Designing an antibody Fv against a Pseudomonas DUF3630 family protein

The starting design was an antibody Fv modelled across a helix of its target, a DUF3630 family protein from Pseudomonas. All structures and binding effects here were predicted by computation, and none was measured. Numbering runs sequentially along each chain.

Target: MAIEKMHSGHSCLSLSAEVDWEGFPRYAEIILGLLGGTVTSKSDAVDVRVWDVQIKGEAFFLAYEDFPSMVGLESKSAKGDALIEGFLSVLSQSSQS

Starting design: VH: DVQLQESGPSLVKPSQTLSLTCSVTGDSFSSYSRSWIRKFPGNRLEYMGYVLYDGSSYYNPSLKSRISITRDTSKNQYYLDLNSVTTEDTATYYCANFLYFYWGQGTLVTVSA VL: DIVLTQSPATLSVTPGNSVSLSCRASQSDLIILHWYQQKSHESPRLLIKYAETRFSGIPSRFRGRGRGTRFRLSINSVETEDFGMYFCQQITISSDTFGGGTKLEIK

Predicted starting complex, target first:
Amino acid sequence: MAIEKMHSGHSCLSLSAEVDWEGFPRYAEIILGLLGGTVTSKSDAVDVRVWDVQIKGEAFFLAYEDFPSMVGLESKSAKGDALIEGFLSVLSQSSQS
Amino acid sequence: DVQLQESGPSLVKPSQTLSLTCSVTGDSFSSYSRSWIRKFPGNRLEYMGYVLYDGSSYYNPSLKSRISITRDTSKNQYYLDLNSVTTEDTATYYCANFLYFYWGQGTLVTVSA
Amino acid sequence: DIVLTQSPATLSVTPGNSVSLSCRASQSDLIILHWYQQKSHESPRLLIKYAETRFSGIPSRFRGRGRGTRFRLSINSVETEDFGMYFCQQITISSDTFGGGTKLEIK
């Protein structure tokens, strides 16, 4: 898992390259459960799945892209950018065995 | 508040198909995946499977040859069909959302000749 | 598949004493782990979500701890309403299983 800046200037948390199209919905629900987020809309296209989500009052894209397979959580705001660091910490703790 | 309610027959004969309905209120269908769980006599719980917002279903491998989980978004319902039942399928059947925050009351299904 | 082993199978306790219940996972993947209480003739009741977070309305005497493959549920000063079955559950991308349960009963 890594944080990067997008062309928009907002942060994106790269979550997984091992989840595929069919696995994305379950993975996304697990991630949102861990972060305390909710879904506001879901959109499926030919090679992407995009969930609009709310976490701690801020809006994000939780998205799967084919080719290469990648799941990311993208911020839409400066407050969302700040929250992303905390999400990385929470998710890193949950993945430790 | 989210409510889930199981409905269907309480008695099914061996070799028949067990068919149950879960009716959901207080939640839009597409918010969470929808699951079926059963509890055997002796307090063992078994996850059975789930259905997603896009209609895709995923099953416990122990059941995958006999199970079907489907949904009807217009009715806000989802369904369990378990084929070729035996007395070992006697259990209390629950519907629940994914992450299992909300459970139905459960319905006892007895498989008996 | 991930196997959850709960121990002990039965735990006898006098009300007012404290207990600790064990749940051990066979693998250490990204695990959501939940704890449930189930009393006779009731649906399972979520106590602890995500290993350590109490669900809404759950008394503070219930406490979850653990990471990786080893998890515990503590009940401080057991009350008479606490007797019943306790289950752990894991959820991963590929697996969803319950432990065999611990029966908490009056000594």

Along that helix, heavy-chain Ser33 hydrogen-bonded to target Glu29, light-chain Tyr50 lay against target Gly33 and Leu34, and both chains met target Arg26. Heavy-chain Tyr53 reached the neighbouring strands, hydrogen-bonding to target Asp44 and Arg49.

The first variant changed light-chain Asp29 to Arg, Leu30 to Tyr, Tyr50 to Asp and Thr92 to Ser, and greatly underperformed the start in silico. It yielded no reliable pose. Replacing the ring beside target Leu34 with a charge may have been costly, but that substitution was not isolated.

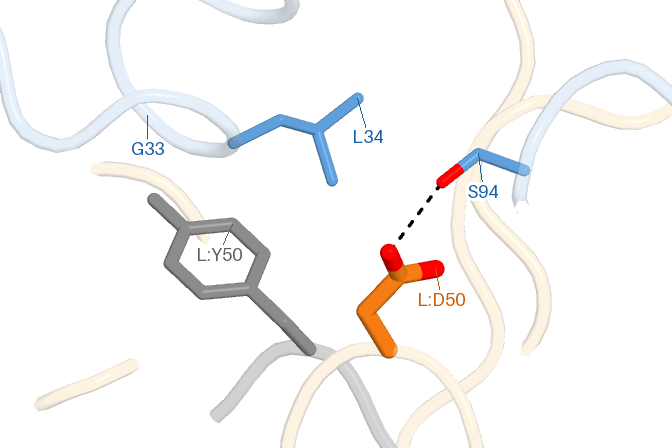
Light-chain Tyr50 to Asp near target Gly33, Leu34 and Ser94, with the old side chain gray, the new one orange and target residues blue. These views use one predicted model apiece and draw its polar contacts as dashes; only those that persist from model to model count as bonds in the text.

With light-chain Ile93 to Val and Ser95 to Pro, the modelled interface deteriorated sharply. Both original CDR-L3 residues had hydrogen-bonded to target Arg26 through their backbones. Proline may have distorted this loop, though no dependable pose emerged to show it. The starting design was kept.

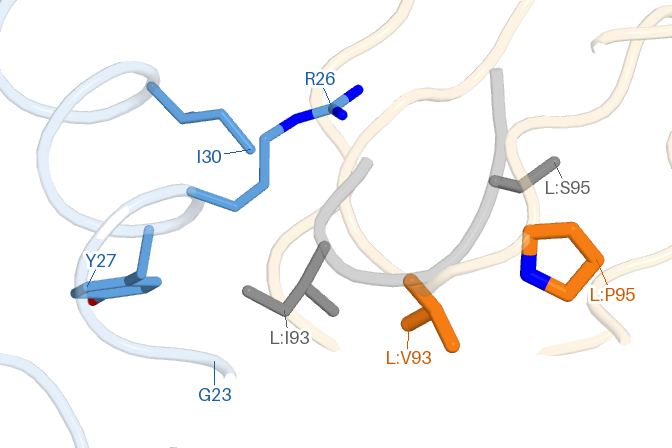
Light-chain Ile93 to Val and Ser95 to Pro, with target Gly23, Arg26 and Tyr27.

Heavy-chain Ser31 to Asp, with light-chain Ile31 to Pro, Ile32 to Ala and Ile91 to Leu, outperformed the start in silico by a wide margin. The aspartate made a backbone hydrogen bond with target Lys42, and the proline settled against target Ser94. The alanine largely withdrew from target Ile30, which now met heavy-chain Leu99 and formed a backbone hydrogen bond with light-chain Tyr50. The smaller side chain may have let the helix reseat, although credit could not be divided. All four substitutions were carried forward.

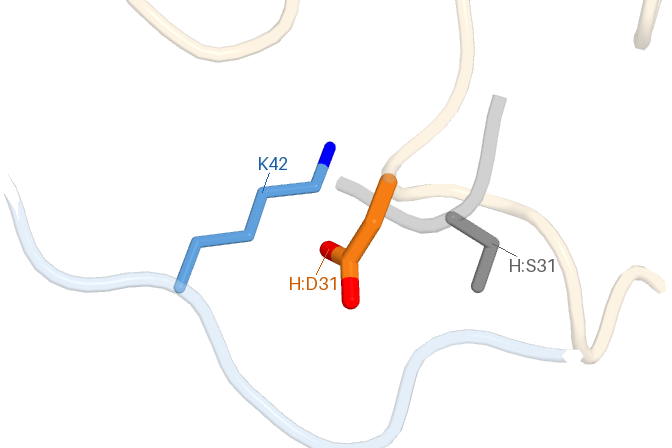
Heavy-chain Ser31 to Asp beside target Lys42.

Heavy-chain Tyr100 to Ile and light-chain Ile93 to Ser were expected to hurt, relative to this best design so far. The heavy-chain position lost its faint contact with target Arg26, while the serine kept target Tyr27 but left Gly23. Heavy-chain Ser33 also lost its hydrogen bonds to target Glu29, suggesting a disturbance beyond the substituted sites.

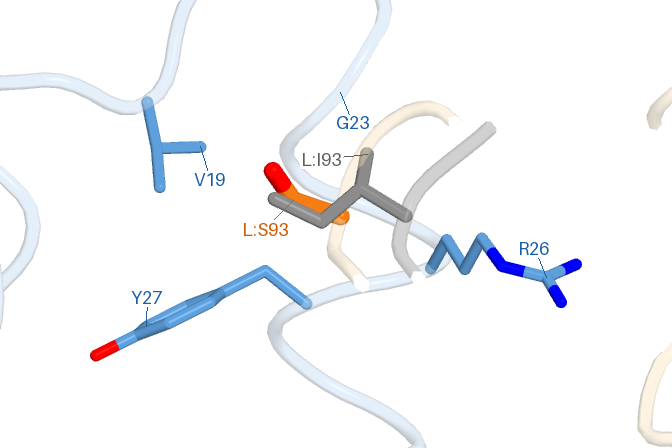
Light-chain Ile93 to Ser near target Gly23, Arg26 and Tyr27.

A variant with heavy-chain Asp31 to Phe and Tyr32 to Ser underperformed in silico. The phenylalanine spread along target Val39, Thr40 and Ser41 and preserved the backbone bond with Lys42, while the serine gave up glancing contacts with target Thr38 and Val39. Losing a negative charge near the lysine perhaps outweighed the added packing.

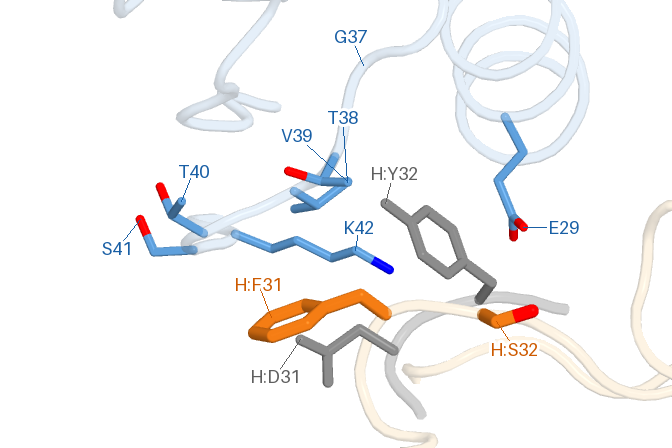
Heavy-chain Asp31 to Phe and Tyr32 to Ser, with target Glu29 and Gly37 through Lys42.

Combining heavy-chain Phe29 to Gln, Ser33 to Gln and Ser35 to Tyr with light-chain Thr92 to Gln was expected to hurt severely. Heavy-chain Gln33 rested against target Glu29 without serine's hydrogen bonds, and heavy-chain Tyr53 lost its hold on target Pro25, Arg49 and Trp51. New hydrogen bonds to target Arg26, from heavy-chain Tyr35 and the light-chain Gln92 backbone, apparently did not compensate.

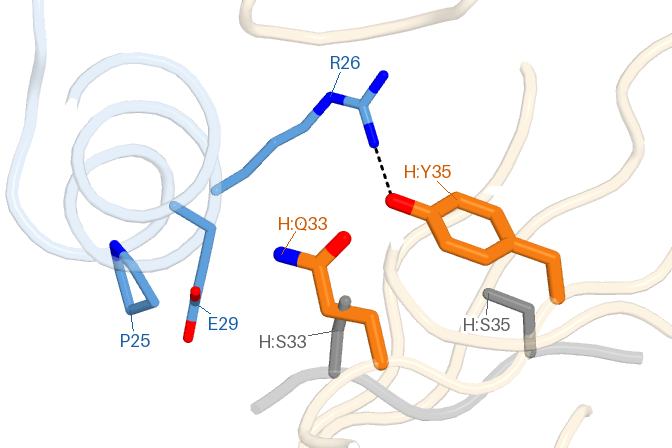
Heavy-chain Ser33 to Gln and Ser35 to Tyr near target Pro25, Arg26 and Glu29.

After heavy-chain Ser33 to Asn and light-chain Leu30 to Phe, the modelled interface deteriorated greatly. The asparagine still hydrogen-bonded to target Glu29, but the backbone bond disappeared. The phenylalanine lay against target Leu34, whereas leucine had met Tyr27, and light-chain Tyr50 lost its bond to the target Leu34 backbone. Either larger side chain could have displaced a close polar contact.

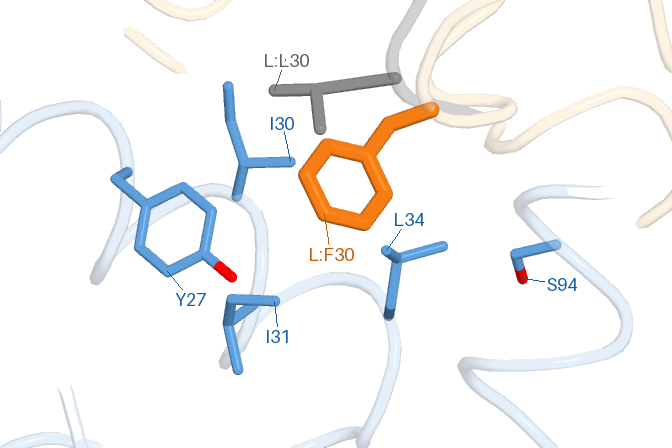
Light-chain Leu30 to Phe among target Tyr27, Ile30 and Leu34.

Light-chain Lys49 to Arg and Thr92 to Leu underperformed the best design so far in silico. The arginine, a framework residue, hydrogen-bonded to the backbone of target Gly33, and the leucine's backbone bonded to target Arg26. However, light-chain Tyr50 again lost its bond to target Leu34, possibly a more valuable interaction than those gained.

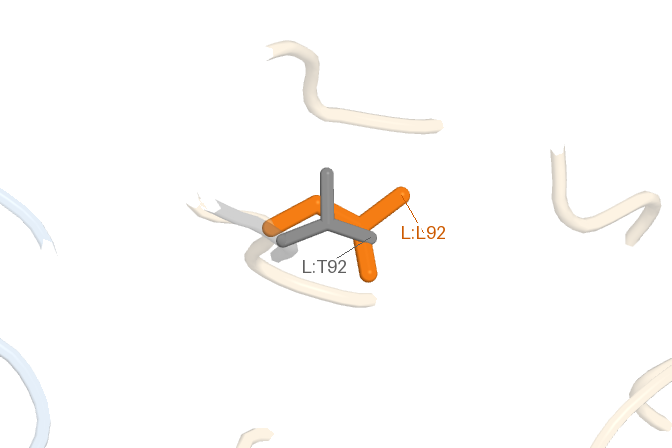
Light-chain Thr92 to Leu, with no target residue near enough to draw.

Heavy-chain Tyr32 to Met and light-chain Glu52 to His left predicted binding essentially unchanged. The flexible methionine fitted against target Glu29 and Val39, which tyrosine had only grazed, while neither light-chain residue engaged the target steadily. The closer packing brought no evident advantage, and the pair was not retained.

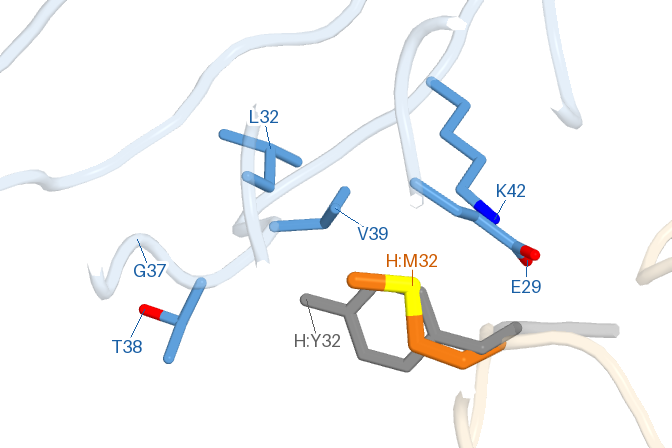
Heavy-chain Tyr32 to Met near target Glu29, Val39 and Lys42.

Heavy-chain Ser33 to Tyr, Tyr53 to Val and Tyr100 to Phe, together with light-chain Tyr50 to Ile, were expected to hurt greatly. The complex could not be placed with confidence. Valine and isoleucine lack the ring and hydroxyl with which the tyrosines had engaged the target's strands and helix, and a bulky residue facing target Glu29 may have added crowding.

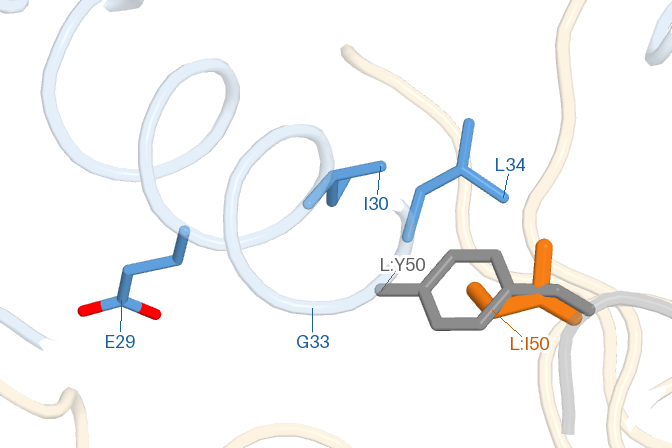
Light-chain Tyr50 to Ile, laid onto the earlier design's pose, with target Ile30, Gly33 and Leu34.

The variant carrying heavy-chain Ser33 to Lys and light-chain Glu52 to Gly underperformed badly in silico, and its pose was uncertain. Lysine might seem a natural partner for target Glu29, but it was probably too long for the space where serine had hydrogen-bonded. The glycine could also have loosened CDR-L2.

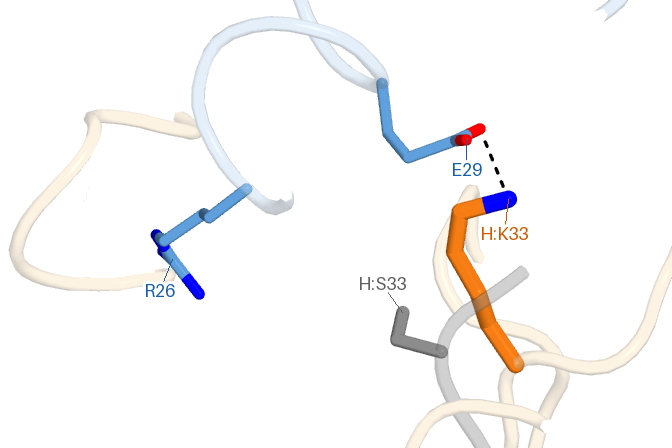
Heavy-chain Ser33 to Lys beside target Arg26 and Glu29.

With heavy-chain Tyr32 to Phe and Tyr50 to Ser, plus light-chain Pro31 to Phe and Asp96 to Glu, the modelled interface deteriorated. Heavy-chain Phe32 leaned on target Glu29, light-chain Phe31 traded target Ser94 for Tyr27 and Ile30, and light-chain Glu96 preserved a salt bridge to target Arg26. The serine scarcely reached that arginine, so losing the aromatic ring against it was a plausible cost.

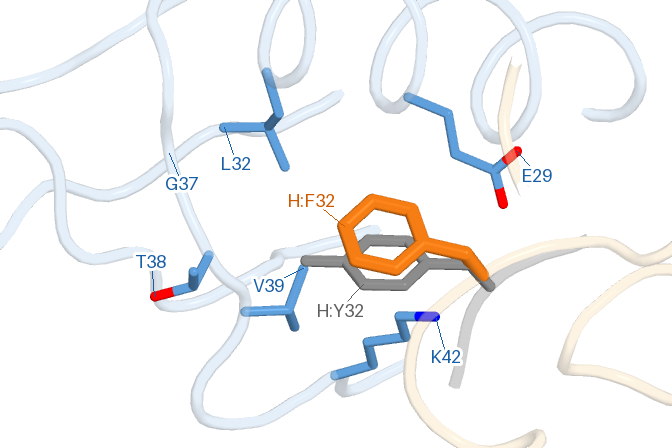
Heavy-chain Tyr32 to Phe near target Glu29, Thr38 and Val39.

Heavy-chain Asp31 to Thr and Tyr53 to Thr were expected to hurt substantially. The first threonine made no lasting contact. The second hydrogen-bonded to target Lys42 but did not reproduce tyrosine's packing against target Pro25 and Trp51 or its bonds to Asp44 and Arg49, presumably being too short. The salt bridge from heavy-chain Asp54 to target Arg49 also vanished.

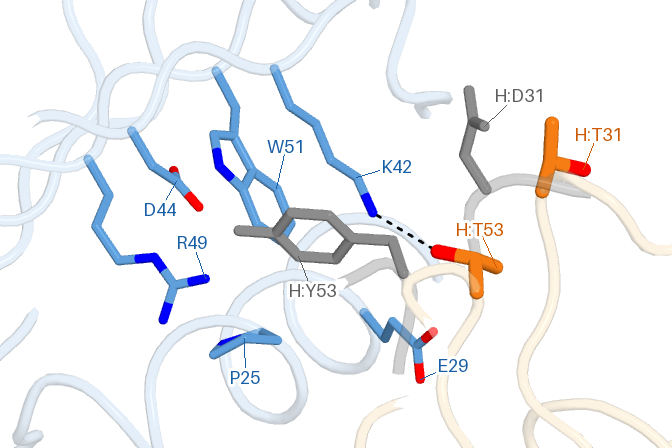
Heavy-chain Tyr53 to Thr and Asp31 to Thr, with target Lys42, Asp44, Arg49 and Trp51.

With light-chain Ile93 to Gln and Ser94 to Arg, the modelled interface improved. The glutamine kept contact with target Gly23, added Val19 and hydrogen-bonded to the Glu18 backbone. The arginine formed a salt bridge with target Asp20, where serine had lacked a steady partner. Long polar side chains seemed to suit this acidic loop, and both substitutions were carried forward.

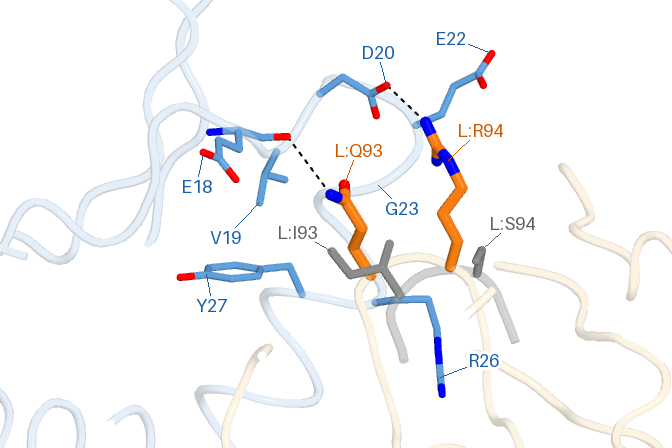
Light-chain Ile93 to Gln and Ser94 to Arg near target Glu18, Val19, Asp20 and Gly23.

Heavy-chain Tyr32 to Arg, with light-chain Pro31 to Leu, Tyr50 to His and Thr92 to Ile, heavily underperformed the best design so far in silico. The replaced residues had supplied packing against target Glu29, Val39, Ser94 and Leu34. Without a trustworthy pose, the cause remained unresolved.

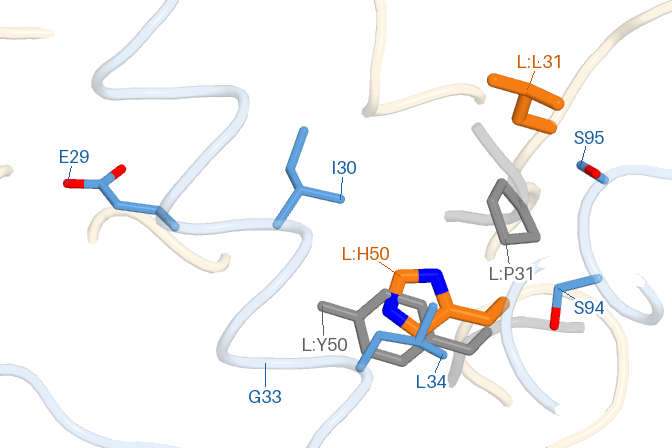
Light-chain Tyr50 to His and Pro31 to Leu, laid onto the earlier design's pose, with target Ile30, Leu34 and Ser94.

The best design overall therefore carried heavy-chain Asp31 and light-chain Pro31, Ala32, Leu91, Gln93 and Arg94. It far outperformed the start in silico, with moderate confidence in its predicted interface.

Final design: VH: DVQLQESGPSLVKPSQTLSLTCSVTGDSFSDYSRSWIRKFPGNRLEYMGYVLYDGSSYYNPSLKSRISITRDTSKNQYYLDLNSVTTEDTATYYCANFLYFYWGQGTLVTVSA VL: DIVLTQSPATLSVTPGNSVSLSCRASQSDLPALHWYQQKSHESPRLLIKYAETRFSGIPSRFRGRGRGTRFRLSINSVETEDFGMYFCQQLTQRSDTFGGGTKLEIK

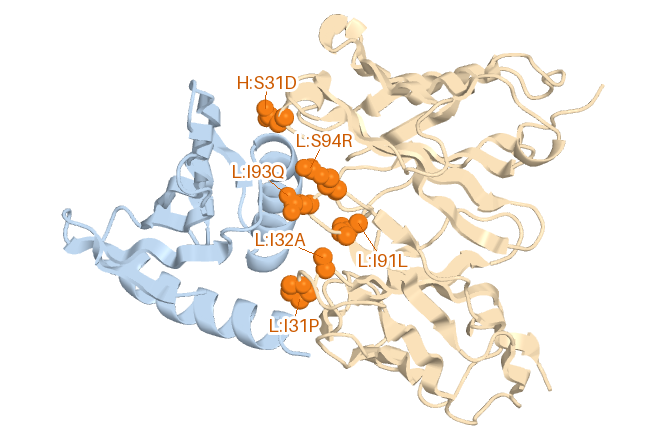
The whole final complex, with the target pale blue, the binder pale orange and side chains that differ from the start as orange spheres.

Along the target helix, the predictions favored a small hydrogen-bonding residue, heavy-chain Ser33, facing target Glu29, and an aromatic hydrogen-bond donor, light-chain Tyr50, at target Ile30, Gly33 and Leu34. Target Arg26 was met by a ring and an acid, heavy-chain Tyr50 and light-chain Asp96, while leucines from both chains covered target Ile30. On the strands, the favored arrangement paired heavy-chain Tyr53 with acidic heavy-chain Asp31 and Asp54 near target Lys42 and Arg49. In the light chain, compact Pro31 and Ala32 were favored as part of a group, as were long, polar Gln93 and Arg94 facing the target's acidic loop.

The predictions argued against enlarging heavy-chain Ser33 or replacing heavy-chain Tyr53 or light-chain Tyr50, although those substitutions always came with others. New contacts generally did not appear to repay the loss of the hydrogen bonds these residues made.